Scientist: This site on a Rieske (2Fe-2S) protein from Cellvibrionaceae mixes greasy side chains with polar groups and exposed backbone. How does a small helical binder cover the first without stranding the others away from water?

The target, possibly one domain of the protein, is: MFHPLEKLHLLHEGYKRAFKVGHLHLLLIQSEGRTFLIENRCPHMDSPLGNGSVRQDIIRCPKHGIEFNLLTGKGSAPGCLAPLKIFTPAYEGNLIGIVL

The starting binder is: MRKARRETLAERVEREIRTLEREAEKGGKGGDNKIALELAYFYMYRFNNARNREEKREAVKRLKRLVRRLRKGDFSEEAKREVERLYLEAASQ

Colleague: Its first helix lies against target Leu8 and Tyr91, while its second runs past target His9, Leu11, Gln30, Gly93 and Asn94. All structures and binding effects here are model predictions, and experiments might show something different.

Scientist: Take the binder's second helix. Is binding gained or reduced with N48S?

Colleague: Sharply reduced, in the prediction. Binder Asn48 hydrogen-bonds to the backbone of target His9, and the shorter serine keeps that bond. Binder Phe42 shifts from target Gly93 to Leu8, but the contacts don't explain so large a loss.

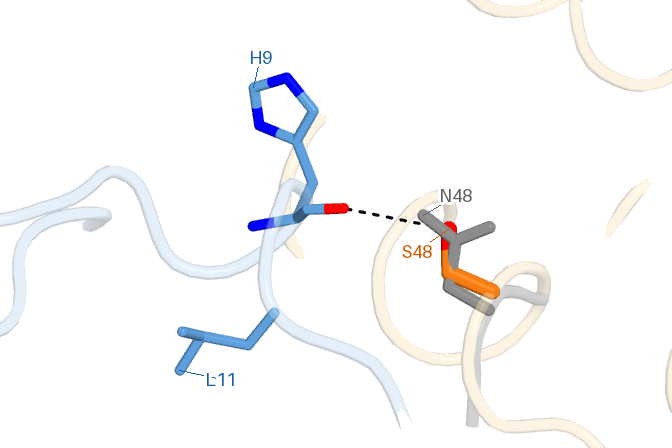
N48S near target His9 and Leu11, with the old side chain gray, the new one orange and target residues blue. Throughout, dashed lines are the polar contacts of just the one model drawn; the description keeps to bonds found in a majority of the models.

Scientist: True or false: E38R, earlier in that helix, would favor binding.

Colleague: False; it is predicted to disfavor binding. Glutamate and arginine both only graze target Gly93, so reversing the charge finds no new partner. Meanwhile binder Phe42 trades Gly93 for target Leu8, and binder Tyr45 loses Leu8.

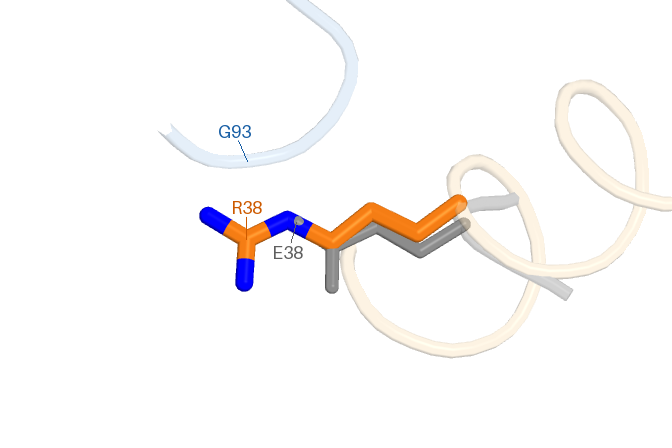
E38R beside target Gly93.

Scientist: Would F42Q, also in the second helix, strengthen the binder's grip?

Colleague: No, the predicted grip is much weaker. Binder Phe42 rests against target Gly93, whereas the glutamine mutant has no reliable docked position. Glycine leaves the backbone open to close packing, and a polar amide may cover that patch poorly.

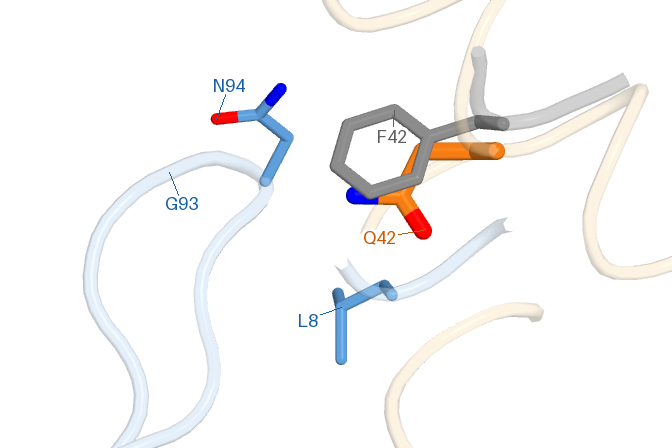
F42Q with target Leu8, Gly93 and Asn94.

Scientist: Should Y45H, a turn further along, be considered a gain-of-binding mutant?

Colleague: No, it loses binding in the model. Histidine touches target Leu8 and His9 just as tyrosine does. Its smaller, more polar ring probably makes a poorer partner for the leucine.

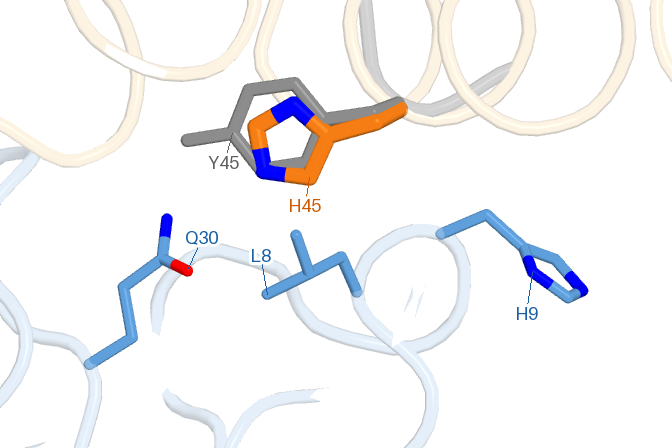
Y45H with target Leu8, His9 and Gln30.

Scientist: After L86F, in the fourth helix, does the binder attach better than before?

Colleague: No, it is expected to attach less well. Binder Leu86 has no lasting contact with the target, while phenylalanine reaches target His9. Binder Phe42 also moves from target Gly93 to Leu8, so the added bulk may disturb the fit elsewhere.

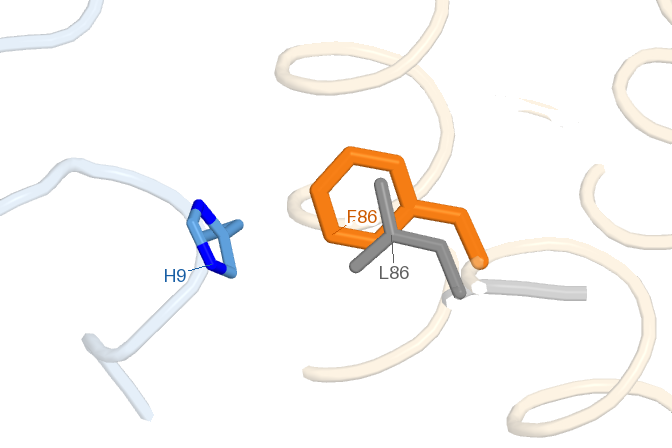
L86F beside target His9.

Scientist: Is binding better after N48L, or not?

Colleague: Not. It's predicted to be far worse, with no dependable arrangement of the complex. Leucine's side chain cannot replace the hydrogen bond from binder Asn48 to the target's His9 backbone. Since serine keeps the bond and also fares badly, asparagine's particular reach and shape probably matter too.

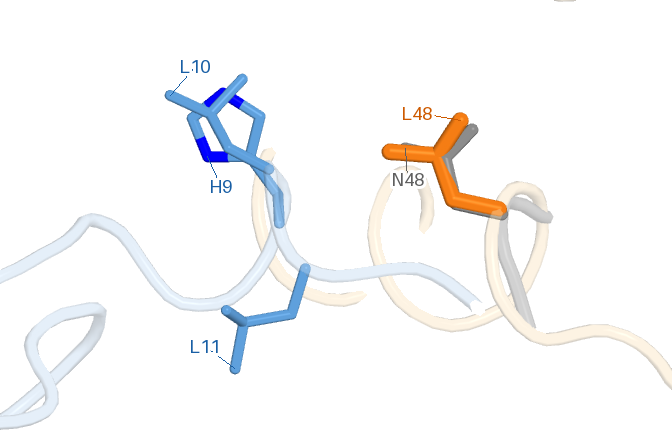
N48L laid onto the earlier design's pose, with target His9, Leu10 and Leu11.

Scientist: Is binding gained or reduced with Y41G and F42Y together, in the second helix?

Colleague: Greatly reduced, by the model, which cannot place this mutant with confidence. Binder Tyr41 normally covers target His9 and Asn94, and Phe42 covers Gly93. Glycine removes a ring and tends to loosen helices, while tyrosine adds a hydroxyl next door. Their effects can't be separated here.

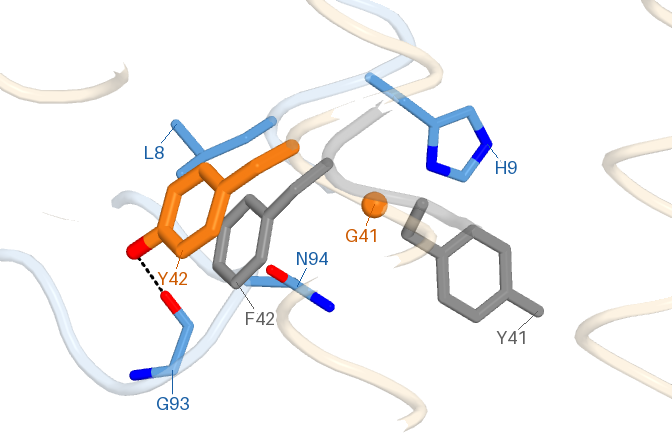
Y41G and F42Y with target Leu8, His9, Gly93 and Asn94.

Scientist: True or false: L9Y, in the first helix, would favor binding.

Colleague: False; it strongly disfavors predicted binding. Binder Leu9 nestles against target Leu8 and Tyr91, and with tyrosine the docking becomes uncertain. The space may suit a compact hydrophobic side chain better than a long, rigid ring.

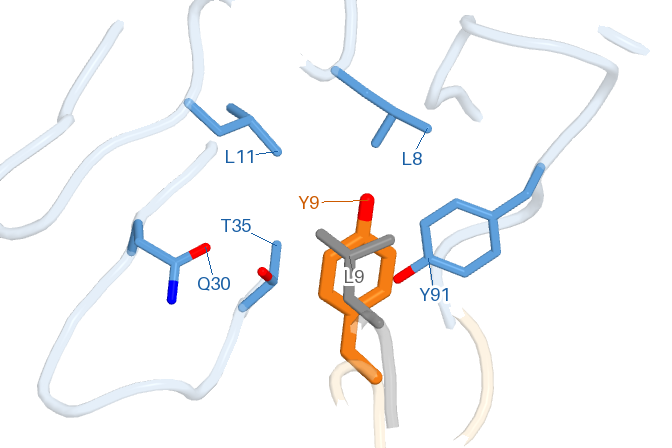
L9Y with target Leu8, Leu11, Gln30, Thr35 and Tyr91.

Scientist: Would Y41R strengthen the grip?

Colleague: No, the computed grip weakens greatly, and no convincing pose emerges. A flexible, positively charged side chain presumably cannot stand in for the binder's aromatic ring against target His9 and Asn94.

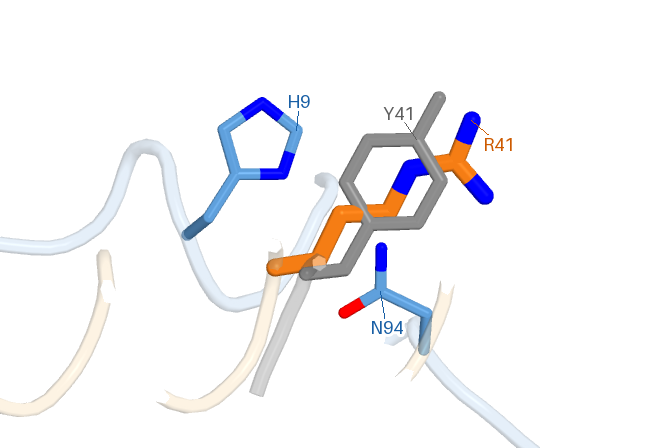
Y41R with target His9 and Asn94.

Scientist: Should the combination of K3S, in the binder's opening loop, and E38L be considered a gain-of-binding mutant?

Colleague: Yes, it gains predicted binding and becomes the working design. Binder position 3 makes no stable target contact with either residue. Leu38 settles against target Gly93 and Asn94, where glutamate only brushed Gly93. Binder Leu9 picks up target Thr35, though Phe42 loses Gly93 and Tyr45 loses Leu8. Nonpolar packing at 38 is a plausible cause, but neither mutation is tested alone.

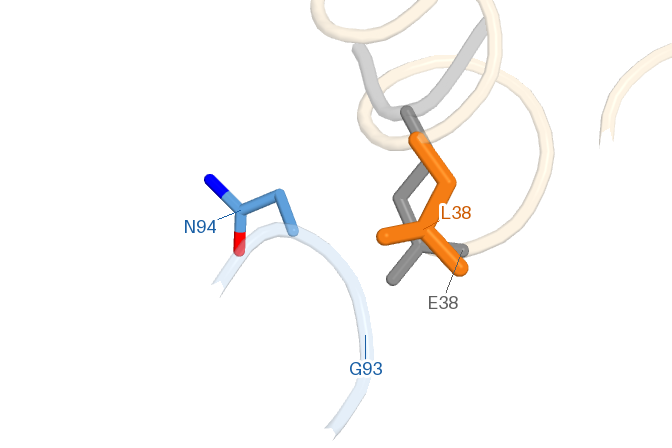
E38L with target Gly93 and Asn94.

Scientist: With N49L added in the second helix, does the binder attach better?

Colleague: No, it is predicted to attach far less well, and its placement is unreliable. Binder Asn49 hydrogen-bonds to the backbone of target Leu11 and to target Gln30. Leucine is similar in size but cannot make those bonds, probably leaving the polar groups unsatisfied.

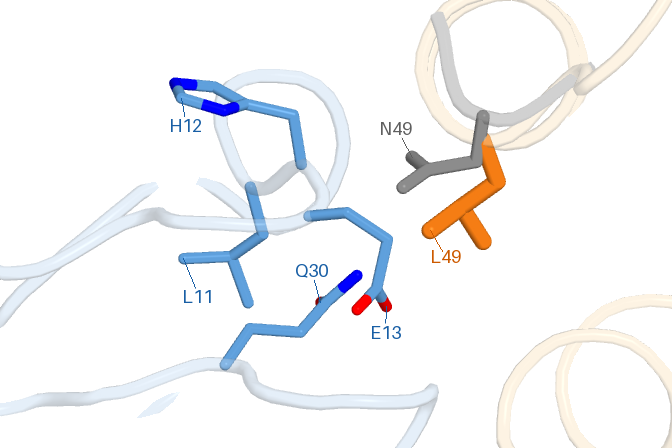
N49L laid onto the earlier design's pose, with target Leu11, His12, Glu13 and Gln30.

Scientist: Is binding better after Y41E, or not?

Colleague: Not. The prediction is worse than for the working design. Glutamate keeps tyrosine's contacts with target His9 and Asn94, adding a salt bridge to target Lys7 and a hydrogen bond to Asn94. Binder Tyr45 regains target Leu8, while Leu9 loses Thr35. The new polar bonds may not repay the cost of shedding water and losing the ring.

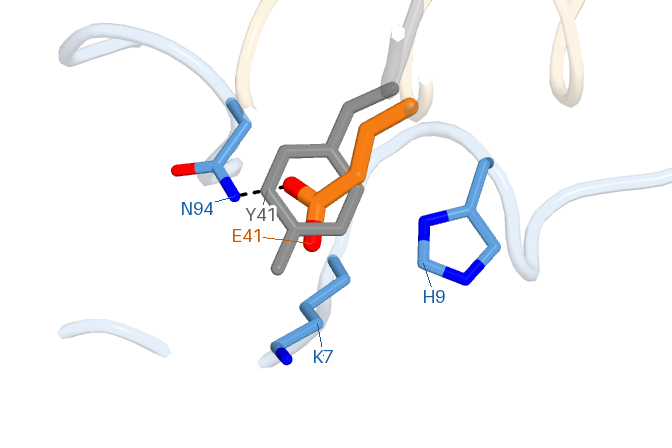
Y41E with target Lys7, His9 and Asn94.

Scientist: Is binding gained or reduced when Y41E and N49L come together?

Colleague: Heavily reduced, as modelled, with no trustworthy pose. The binder gives up both its ring against target His9 and Asn94 and its amide facing Leu11 and Gln30. N49L alone already unsettles the complex, and glutamate brings no evident rescue.

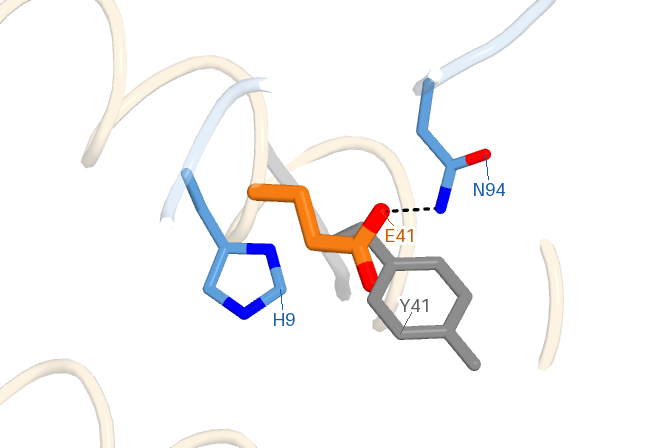
Y41E in the double mutant, with target His9 and Asn94.

Scientist: True or false: R12Y, in the first helix, would favor binding.

Colleague: True, according to the prediction, and it joins the working design. Binder Arg12 leans on target Tyr91. Tyrosine keeps that contact, reaches target Leu8 and hydrogen-bonds to the Gly93 backbone. Binder Arg6 also meets target Thr88, and Phe42 returns to Gly93. A ring tipped with a hydroxyl seems well matched to a greasy patch bordered by backbone.

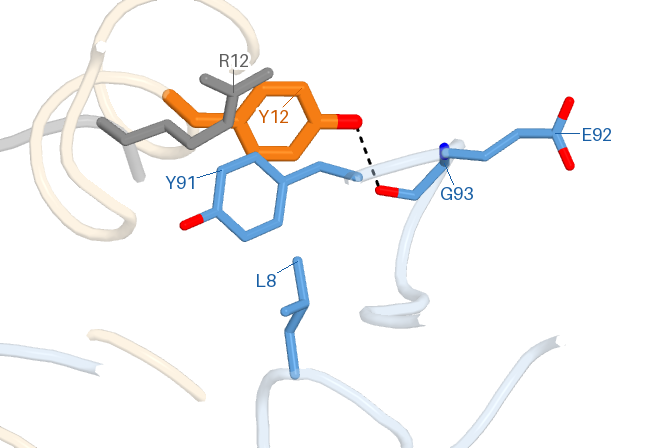
R12Y with target Leu8, Tyr91, Glu92 and Gly93.

Scientist: Would M44V in the second helix, together with L86K in the fourth, strengthen the grip?

Colleague: No, the modelled grip is far weaker. Valine still contacts target His9, as methionine does, and lysine skims it, as leucine does in the working design. However, binder Asn49 loses its bond to the target's Leu11 backbone. Either the branched valine or the new charge could shift the helix, and the pair doesn't reveal which.

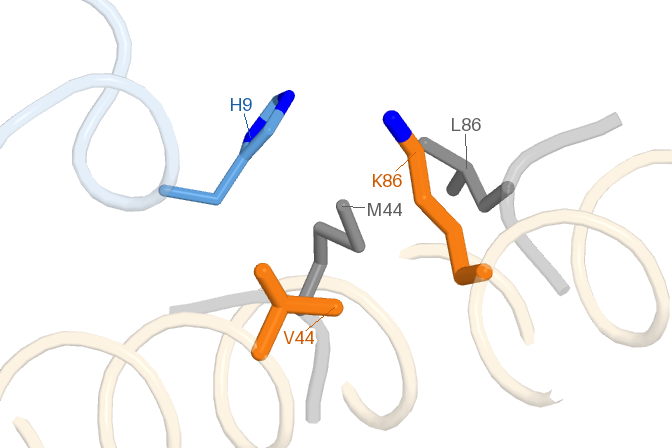
M44V and L86K around target His9.

Scientist: Should F42L be considered a gain-of-binding mutant?

Colleague: Yes, it gains binding in the model and is carried forward. Binder Phe42 sits against target Gly93, whereas leucine only lightly touches Leu8, Gly93 and Asn94, so the contacts don't account for the gain. Perhaps leucine fits more easily while staying nonpolar, unlike the earlier glutamine.

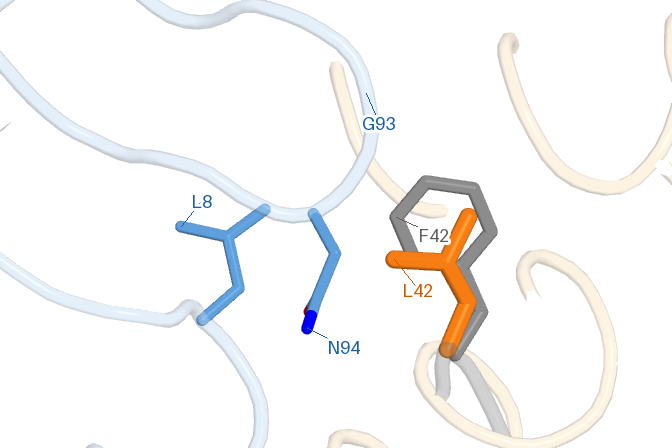
F42L with target Leu8, Gly93 and Asn94.

Scientist: After Y41W, does the binder attach better?

Colleague: No, predicted attachment is about as before, so the working design keeps tyrosine. Tryptophan lies against the same target residues, His9 and Asn94. Either aromatic face appears to serve, with no clear return on the extra size.

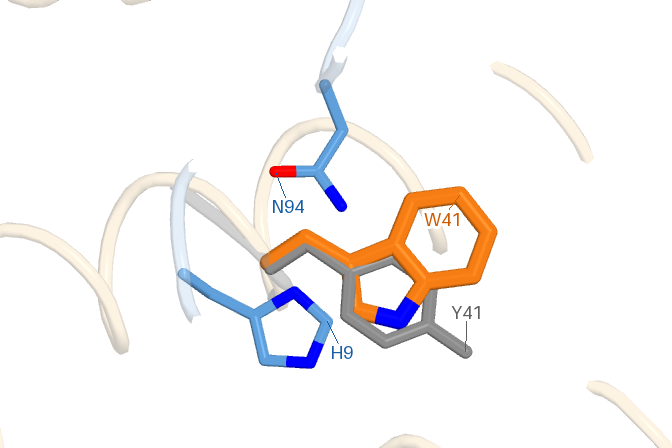
Y41W with target His9 and Asn94.

Scientist: With Tyr12 and Leu42 now in the binder, is binding better after Y41E, or not?

Colleague: Not. It's predicted to be far worse. Glutamate again touches target His9 and Asn94, hydrogen-bonds to Asn94 and forms a salt bridge with Lys7. Losing out in both backgrounds suggests that the aromatic surface is worth more here than those bonds.

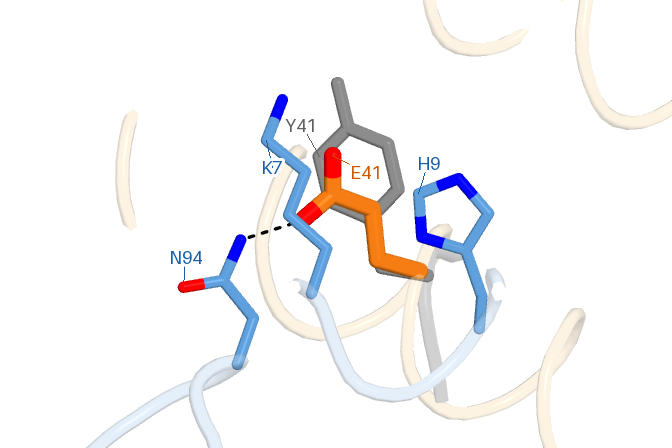
Y41E in the updated design, with target Lys7, His9 and Asn94.

Scientist: Which design comes out best overall?

Colleague: The one carrying K3S, R12Y, E38L and F42L. It has a confidently modelled interface and far better predicted binding than the start.

Its sequence is: MRSARRETLAEYVEREIRTLEREAEKGGKGGDNKIALLLAYLYMYRFNNARNREEKREAVKRLKRLVRRLRKGDFSEEAKREVERLYLEAASQ

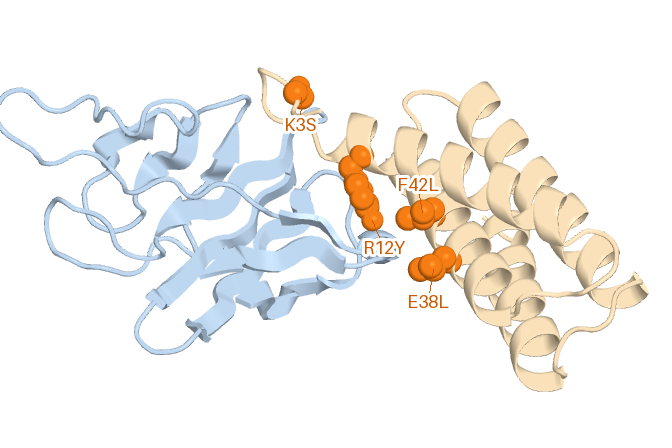
The whole final complex, with the target pale blue, the binder pale orange and side chains that differ from the start as orange spheres.

Scientist: So what does this target want from a binder?

Colleague: The predictions favor close nonpolar packing alongside precisely placed hydrogen bonds. In the binder's first helix, they favor a compact leucine at 9 against target Leu8, Thr35 and Tyr91, with a backbone hydrogen bond to Tyr91. Tyrosine at 12 adds packing and bonds to the target's Gly93 backbone.

In the second helix, they favor large aromatics at 41 and 45 around target His9, and leucines at 38 and 42 near target Gly93 and Asn94. The evidence for Leu38 comes from a paired mutation, as does that for keeping Met44 against His9. Asparagines at 48 and 49 supply the bonds to the target's His9 and Leu11 backbone and to Gln30.

The predictions argue against replacing those asparagines, putting a charge at 41, using arginine at 38, glutamine at 42 or histidine at 45, and adding aromatic bulk at 9 or 86. A new contact, even a salt bridge, can leave predicted binding worse when it costs the surrounding fit.